# Editing an antibody Fv against a MORN repeat variant from Bizionia

Target sequence: MKNILAIVLMLTVTFAYSQEASTPPKYEKQGDFIIATYFHDNGAIAQKGQFNENNKLEGTWVSYDKTGNKQALSQYRNGIKVGTWLFWQDNNLREVDYNNNVIENVGEWTNKTQVAISN

Starting Fv, with each chain numbered sequentially: VH: QVQLQQPGSELVRPGASVKLSCKASGYTFFNDDMHWVKQRPGQGLEWIGNIEPDFGLTNYNEKFKRKATLTVDTSSNTAYMELSSLTSEDSAVYFCTVLYQPYWGQGTSVTVSS VL: DVVMTQTPLSLPVSLGDQASISCRSSQSLVNSNGNNQLHWYLQKPGQSPKLLIYKASNRASGVPDRFSGSGSGTDFTLKISRVEAEDLGVYFCSQQLQLPLTFGGGTKLEIK

This is the structural model for those sequences.
């Protein structure tokens, strides 16, 4: 049963997507932040990060595949895309630099060798 | 080969709503925002907003904030834009686009007619 | 909002002519890294826009070298050294420094 990874990654998600048991999202208060953990249908961590006191995405968020490998590193400040984002897809690493939700730079590497640069 | 597939045209009545689709095929992109752009004859290009696929976070041009609603269905790799309370001012071609190596849909021509 | 002003609105040419299109922004498009977040698109009749030039002066993949971009800050220029029939259409500049993303009004390159 193919689970809907992207639906699980959405913040509105408290779903069970298969007839197999699914682990509900986990929220834990830590100071002024809420630490959130979302799970794949196999129980592995799908995403982890935090919300600030205004319930906005904050700091580093990490996405994983079903085998526990990182798929993405994301950076947020008060729900706004900022900083350097990393995406791992097959043998590619894509680096995207954001300034206030706008891409400033993109780089790609195959086997960690840069293969393309675009906006 | 990457494609953004949009229906060619939509004919709708004033006051109604229409939901435009943009289906991506031929690639997998995490966290690539889908942007929507309006083009009326003689008015040039206007950015409507974008949506990121992981959390459904949206940014709207203030001009369209009460006109357009952006959603995404990642299981079908399809982005949607719903236009509400249609008037003749909404008659235009609407493009979806991803800005990385940019890919553009062919556009959907929306005609609002009595 | 960043206002983008293009001139001319219409640019009639003969094939083989040099063409020059100006784009001016209401504020600097230089980001914190020193890059100009100004891009040029061509929209041919009946088609969607295609990227020609990114970050003011870099040609996109597959764009002929007769296209060049220049300028910095608030004033930018797109030049076509020898216009060919495939170059006809409407040219737009676009700023991607801040939201909302904004476009120039367009320049229609057409045969006399």
């Amino acid at each position: 049963m193919k689970n809907i990874l992207a639906i699980v990654l959405m913040l509105t998600v408290t779903f069970a997507y298969s007839q197999e048991a699914s682990t509900p999202p986990k929220y834990e208060k830590q100071g002024d932040f809420i630490i959130a953990t979302y799970f794949h249908d196999n129980g592995a961590i799908a995403q982890k990060g935090q919300f600030n006191e205004n319930n906005k995405l904050e700091g580093t968020w990490v996405s994983y595949d079903k085998t526990g490998n990182k798929q993405a590193l994301s950076q947020y400040r008060n729900g706004i895309k900022v900083g350097t984002w990393l995406f791992w897809q097959d043998n590619n690493l894509r680096e995207v630099d954001y300034n206030n939700n706008v891409i400033e730079n993109v780089g790609e590497w195959t086997n960690k060798t840069q293969v393309a640069i675009s906006n | 080969q990457v494609q953004l597939q949009q229906p060619g045209s939509e004919l709708v009545r004033p006051g109604a709503s229409v939901k435009l689709s943009c289906k991506a095929s031929g690639y997998t992109f995490f966290n690539d925002d889908m942007h929507w752009v309006k083009q009326r004859p003689g008015q040039g290009l206007e950015w409507i907003g974008n949506i990121e696929p992981d959390f459904g976070l949206t940014n709207y041009n203030e001009k369209f904030k009460r006109k357009a609603t952006l959603t995404v269905d990642t299981s079908s790799n399809t982005a949607y834009m719903e236009l509400s309370s249609l008037t003749s001012e909404d008659s235009a071609v609407y493009f979806c686009t991803v800005l990385y190596q940019p890919y553009w849909g062919q556009g959907t021509s929306v005609t609002v007619s009595s | 909002d960043v206002v983008m002003t293009q001139t001319p609105l219409s640019l009639p040419v003969s094939l083989g002519d040099q063409a020059s299109i100006s784009c001016r922004s209401s504020q600097s498009l230089v980001n914190s890294n020193g890059n100009n977040q100004l891009h040029w698109y061509l929209q041919k009749p009946g088609q969607s826009p295609k990227l020609l030039i990114y970050k003011a002066s870099n040609r996109a993949s597959g764009v002929p070298d007769r296209f060049s971009g220049s300028g910095s800050g608030t004033d930018f220029t797109l030049k076509i050294s020898r216009v060919e029939a495939e170059d006809l259409g409407v040219y737009f500049c676009s700023q991607q420094l801040q939201l909302p993303l904004t476009f120039g009004g367009g320049t229609k390159l057409e045969i006399k």

All structures and effects on binding here are a model's predictions, not measurements.

## Trial 1: heavy D54E

Heavy Asp54, in CDR-H2, only grazes target Gln47. The D54E variant is predicted to gain affinity, and it becomes the incumbent. Glu54 packs against target Gln47 and hydrogen bonds to both it and Ser63. The extra methylene probably brings the carboxylate within reach of these polar side chains.

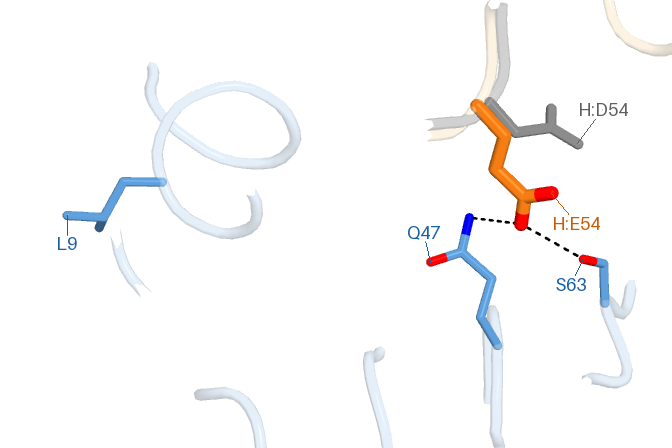
Heavy D54E near target Gln47 and Ser63, with the old side chain gray, the new one orange and target residues blue. The close-ups each come from a single predicted structure, whose polar contacts are dashed; some don't hold up in repeat predictions, and the text doesn't count them.

## Trial 2: heavy Y100W + light H39Q

Heavy Tyr100, in CDR-H3, lies against target Arg94, Val106 and Glu108, hydrogen bonding to the last. Light His39, in CDR-L1, hydrogen bonds to target Asn119. With both edits, predicted binding drops sharply, so the incumbent stays.

Trp100 rests on target Arg94, Ile103 and Val106 but, lacking a hydroxyl, misses the Glu108 bond. Gln39 finds no stable partner. Either loss could be responsible.

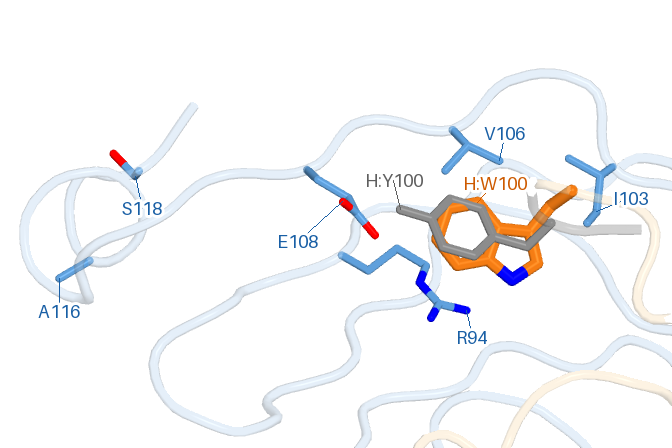
Heavy Y100W among target Arg94, Ile103, Val106 and Glu108.

## Trial 3: heavy L57H

Heavy Leu57, in CDR-H2, packs against the target's own Leu57. L57H weakens modelled binding and is dropped.

His57 keeps that contact and adds packing and a hydrogen bond with target Tyr76, but the Fv shifts. Heavy Glu54 leaves target Gln47, and heavy Phe55 leaves target Leu57. These losses apparently outweigh new contacts with target Trp85, Arg94 and Tyr98.

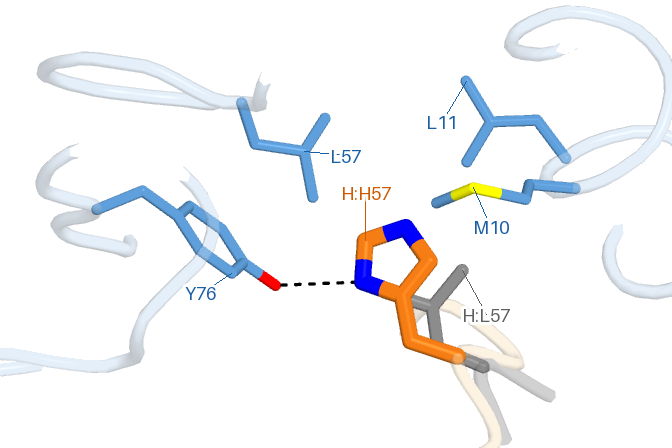
Heavy L57H near target Leu57 and Tyr76, with the old binder laid onto the new pose.

## Trial 4: heavy F55P + light L99A

Heavy Phe55, in CDR-H2, sits on target Leu57 and Trp61, while light Leu99, in CDR-L3, covers target Val102. The predicted outcome is a large loss, and neither edit is kept.

The model cannot place this variant reliably. Both edits remove hydrophobic surface, and proline also constrains the backbone, but their effects cannot be separated.

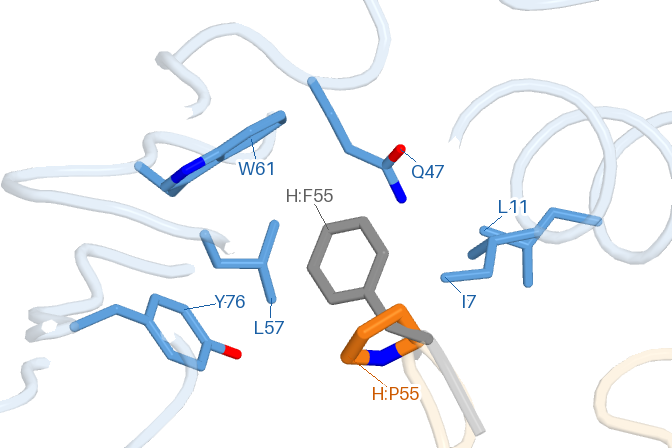
Heavy F55P near target Leu57, Trp61 and Tyr76, overlaid on the earlier design's pose.

## Trial 5: heavy N31A

Heavy Asn31, in CDR-H1, leans on target Phe87. With N31A, computed affinity falls far below the incumbent's, and asparagine stays.

No dependable pose emerges. Alanine may be too short to reach the ring, though that contact alone hardly explains so large a loss.

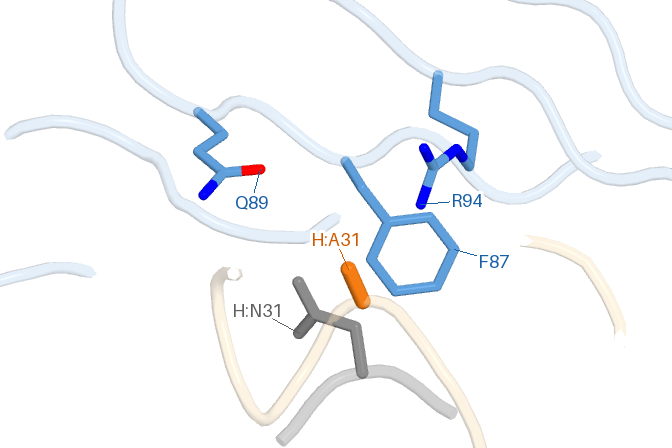
Heavy N31A near target Phe87, Gln89 and Arg94.

## Trial 6: heavy D33Q

Heavy Asp33, in CDR-H1, forms a salt bridge with target Lys81. The D33Q variant is expected to lose much of its affinity and is set aside.

Its placement on the target is uncertain. Glutamine is longer and neutral, so the likely cost is the charge pairing with the lysine.

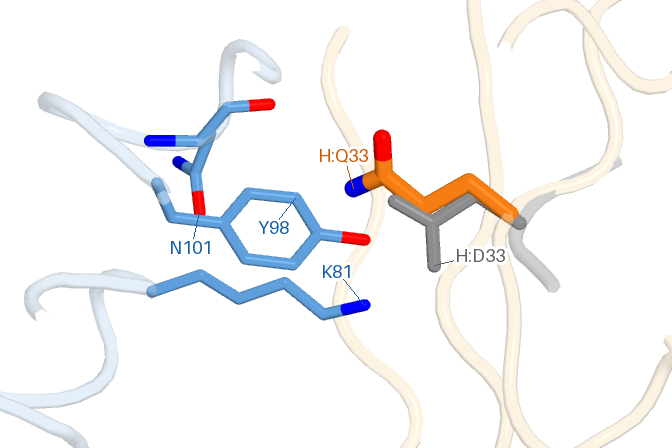
Heavy D33Q near target Lys81, overlaid on the earlier design's pose.

## Trial 7: light N33Y

Light Asn33, in CDR-L1, just brushes target Glu104. If N33Y is applied, predicted binding goes up, and the edit joins D54E in the incumbent.

Tyr33 packs against target Asp97, Glu104 and Asn105 and hydrogen bonds to Asp97. A broad ring with a polar tip seems to suit this strand surface, outweighing two lost hydrogen bonds: light Gln37 to the target Glu104 backbone, and light Lys55 to target Asn105.

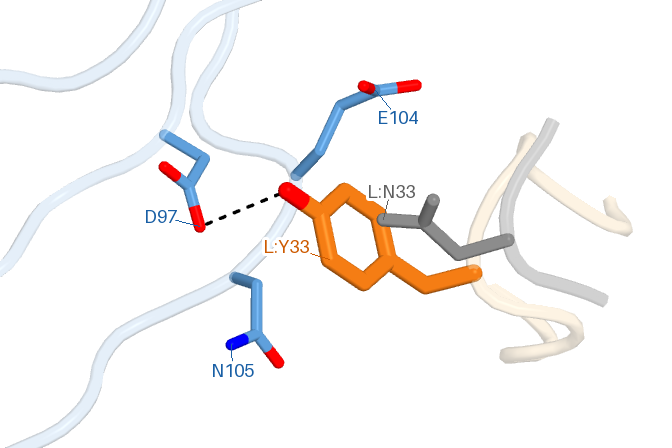
Light N33Y against target Asp97, Glu104 and Asn105.

## Trial 8: heavy F30K + heavy L57N

Heavy Phe30, in CDR-H1, makes only glancing contact with target Gln71 and Phe87. Heavy Leu57 now rests on target Leu57 and Tyr76. Together the edits improve modelled binding, and both enter the incumbent.

Lys30 hydrogen bonds to target Ser63, which heavy Glu54 releases. Asn57 only skims target Leu57, Tyr76 and Gly79, while heavy Glu52 gains packing on Tyr76 and a salt bridge with target Lys81. These new contacts may explain the gain, but neither edit is tested alone.

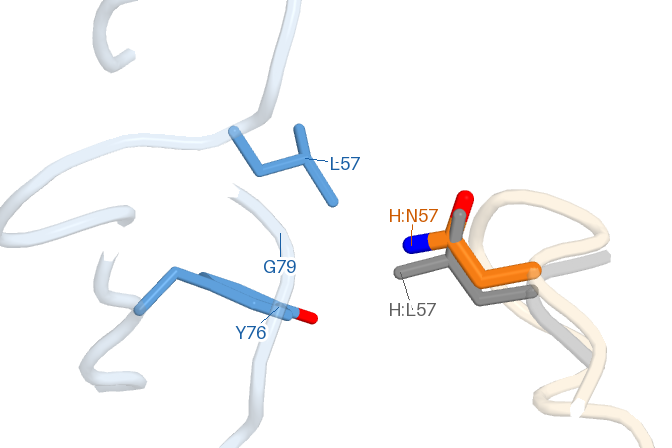
Heavy L57N beside target Leu57, Tyr76 and Gly79.

## Trial 9: light L97A

Light Leu97, in CDR-L3, scarcely reaches target Val102. The predicted outcome of L97A is essentially no change, so the incumbent stands. Ala97 is just as marginal against that valine, suggesting that the leucine contributes little.

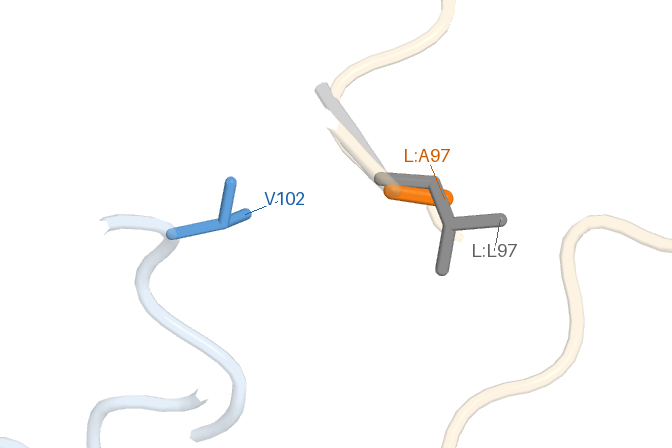
Light L97A near target Val102.

## Trial 10: heavy N31Y + heavy D32E

Heavy Asn31 touches target Phe87, and its neighbor Asp32 forms a salt bridge with target Arg94. The variant's computed affinity roughly matches the incumbent's, and the edits are not carried forward.

Tyr31 spreads across target Gln71, Ala72 and Phe87, and Glu32 preserves the salt bridge. Heavy Glu54 regains its bond to target Ser63 but stops packing on Gln47, so gains and losses may cancel.

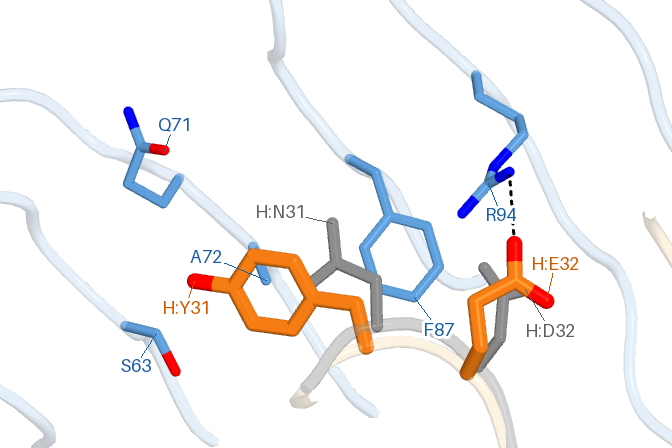
Heavy N31Y + D32E near target Gln71, Ala72, Phe87 and Arg94.

## Trial 11: heavy N31Y

Here heavy Asn31, the contact for target Phe87, changes alone. The N31Y variant is predicted to keep about the same affinity, leaving the incumbent in place.

Tyr31 packs on target Ser63, Gln71, Ala72 and Phe87 and hydrogen bonds to Gln71, while heavy Glu54 recovers Ser63. Why these additions bring no benefit is unclear. Comparison with trial 10 suggests that D32E is also roughly neutral.

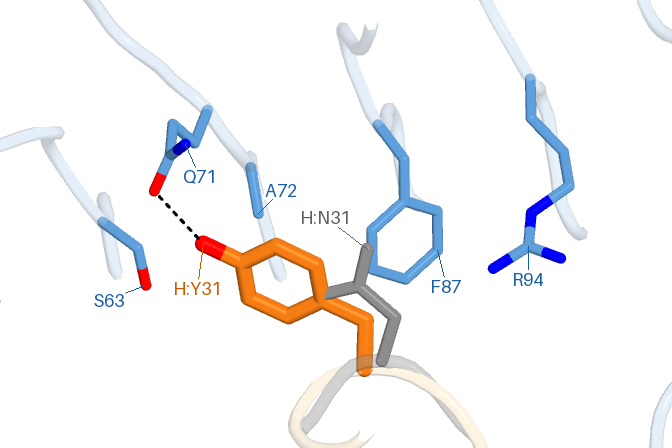
Heavy N31Y among target Ser63, Gln71, Ala72 and Phe87.

## Trial 12: heavy N31D + heavy F55P

Heavy Asn31 meets target Phe87, and heavy Phe55 nestles against target Leu57, Trp61 and Tyr76. With these edits, expected binding goes down steeply, and both are discarded.

Asp31 retains target Phe87 and hydrogen bonds to Gln89, but Pro55 keeps only Leu57. Heavy Thr28 and Tyr100 lose their bonds to target Gln89 and Glu108, respectively, despite new packing elsewhere on Trp85 and Asn101. Lost aromatic packing is a plausible cause, as in trial 4, though F55P is never isolated.

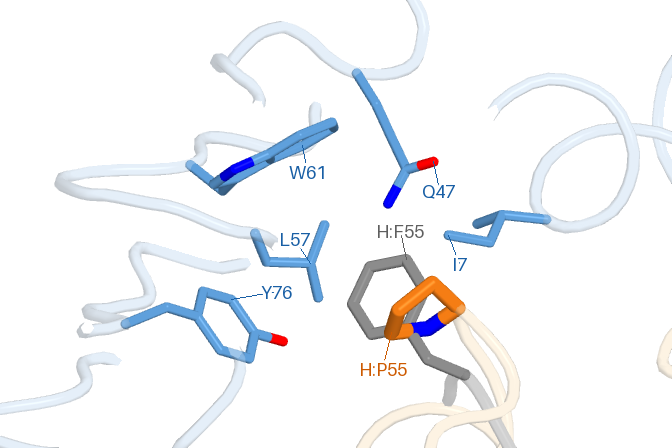
Heavy F55P near target Leu57, Trp61 and Tyr76.

## Trial 13: heavy D33R

Heavy Asp33 still pairs with target Lys81. D33R greatly weakens predicted binding, so aspartate remains.

The model settles on no trustworthy pose. Arginine brings bulk and positive charge toward the lysine, but neutral glutamine also fares badly, so losing the short acidic side chain is probably enough.

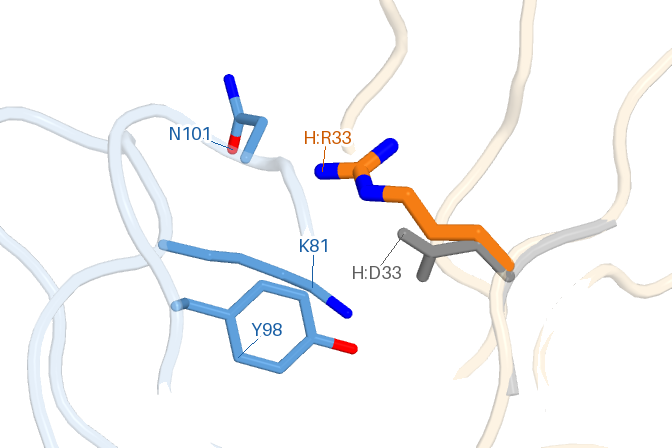
Heavy D33R near target Lys81, overlaid on the earlier design's pose.

## Trial 14: heavy T28Y

Heavy Thr28, in CDR-H1, hydrogen bonds to target Gln89. The modelled outcome of T28Y is a loss, and the incumbent holds.

Tyr28 packs on target Gln89 and bonds to Asp90 instead. Heavy Glu54 regains target Ser63, but heavy Glu52 loses its contacts with target Tyr76 and its Lys81 salt bridge. The larger ring may nudge the heavy chain away from these partners.

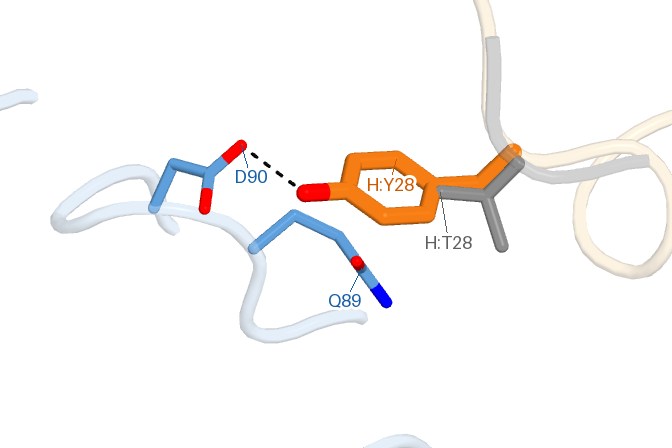
Heavy T28Y beside target Gln89 and Asp90.

## Trial 15: heavy F55L + heavy Y100S

Heavy Phe55 contacts target Leu57, Trp61 and Tyr76. Heavy Tyr100 packs on target Arg94 and Val106 and bonds to Glu108. Computed affinity decreases relative to the incumbent, and neither edit is adopted.

Leu55 holds target Leu57 and Trp61 but misses Tyr76, while Ser100 hardly reaches Arg94 and Ile103. Heavy Glu52 loses contacts with target Tyr76 and Lys81, and gains by heavy Glu54 and Asn57 apparently do not compensate. Removing either ring could account for the loss.

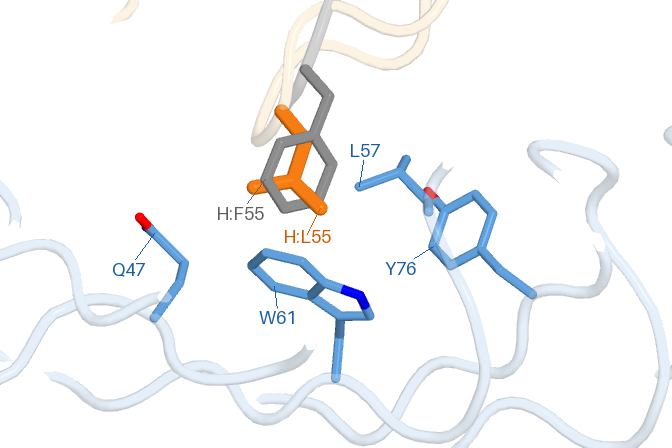
Heavy F55L near target Leu57, Trp61 and Tyr76.

## The final design

The best design comes from trial 8 and carries heavy F30K + D54E + L57N and light N33Y. It is predicted to bind far better than the start, with a confidently modelled interface.

Final sequence: VH: QVQLQQPGSELVRPGASVKLSCKASGYTFKNDDMHWVKQRPGQGLEWIGNIEPEFGNTNYNEKFKRKATLTVDTSSNTAYMELSSLTSEDSAVYFCTVLYQPYWGQGTSVTVSS VL: DVVMTQTPLSLPVSLGDQASISCRSSQSLVNSYGNNQLHWYLQKPGQSPKLLIYKASNRASGVPDRFSGSGSGTDFTLKISRVEAEDLGVYFCSQQLQLPLTFGGGTKLEIK

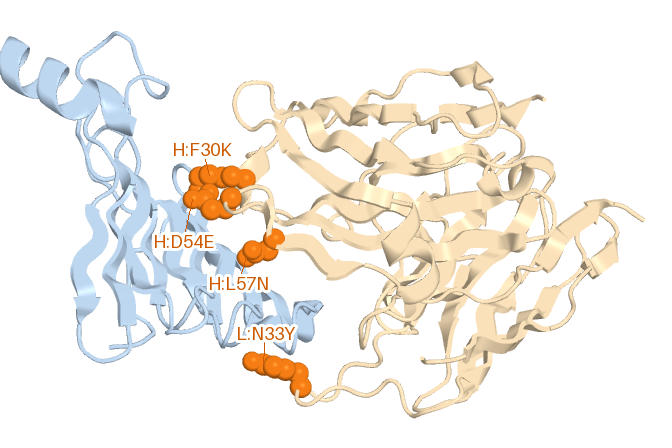
The final complex, with the target pale blue, the binder pale orange and the side chains that differ from the start as orange spheres.

## What this target wants

The predictions favor acidic side chains facing the target's basic ones: heavy Asp33 and Glu52 at Lys81, and either aspartate or glutamate at heavy 32 for Arg94. Glutamate at heavy 54 reaches target Gln47 better than aspartate does. Heavy Lys30, bonded to target Ser63, is favored together with heavy Asn57.

Aromatic rings carry much of the packing: heavy Phe55 on target Leu57, Trp61 and Tyr76; heavy Tyr100 on target Arg94 and Val106, with a bond to Glu108; and light Tyr33 across target Asp97, Glu104 and Asn105. The evidence for Phe55 and Tyr100 comes only from paired edits, as does that for light Leu99 on target Val102.

Heavy 31 accepts asparagine or tyrosine against target Phe87, and light 97 tolerates alanine. The predictions argue against glutamine or arginine at heavy 33, alanine at heavy 31, histidine at heavy 57, tyrosine at heavy 28 and probably proline at heavy 55. They favor extending weak contacts only where the established ones largely stay in place.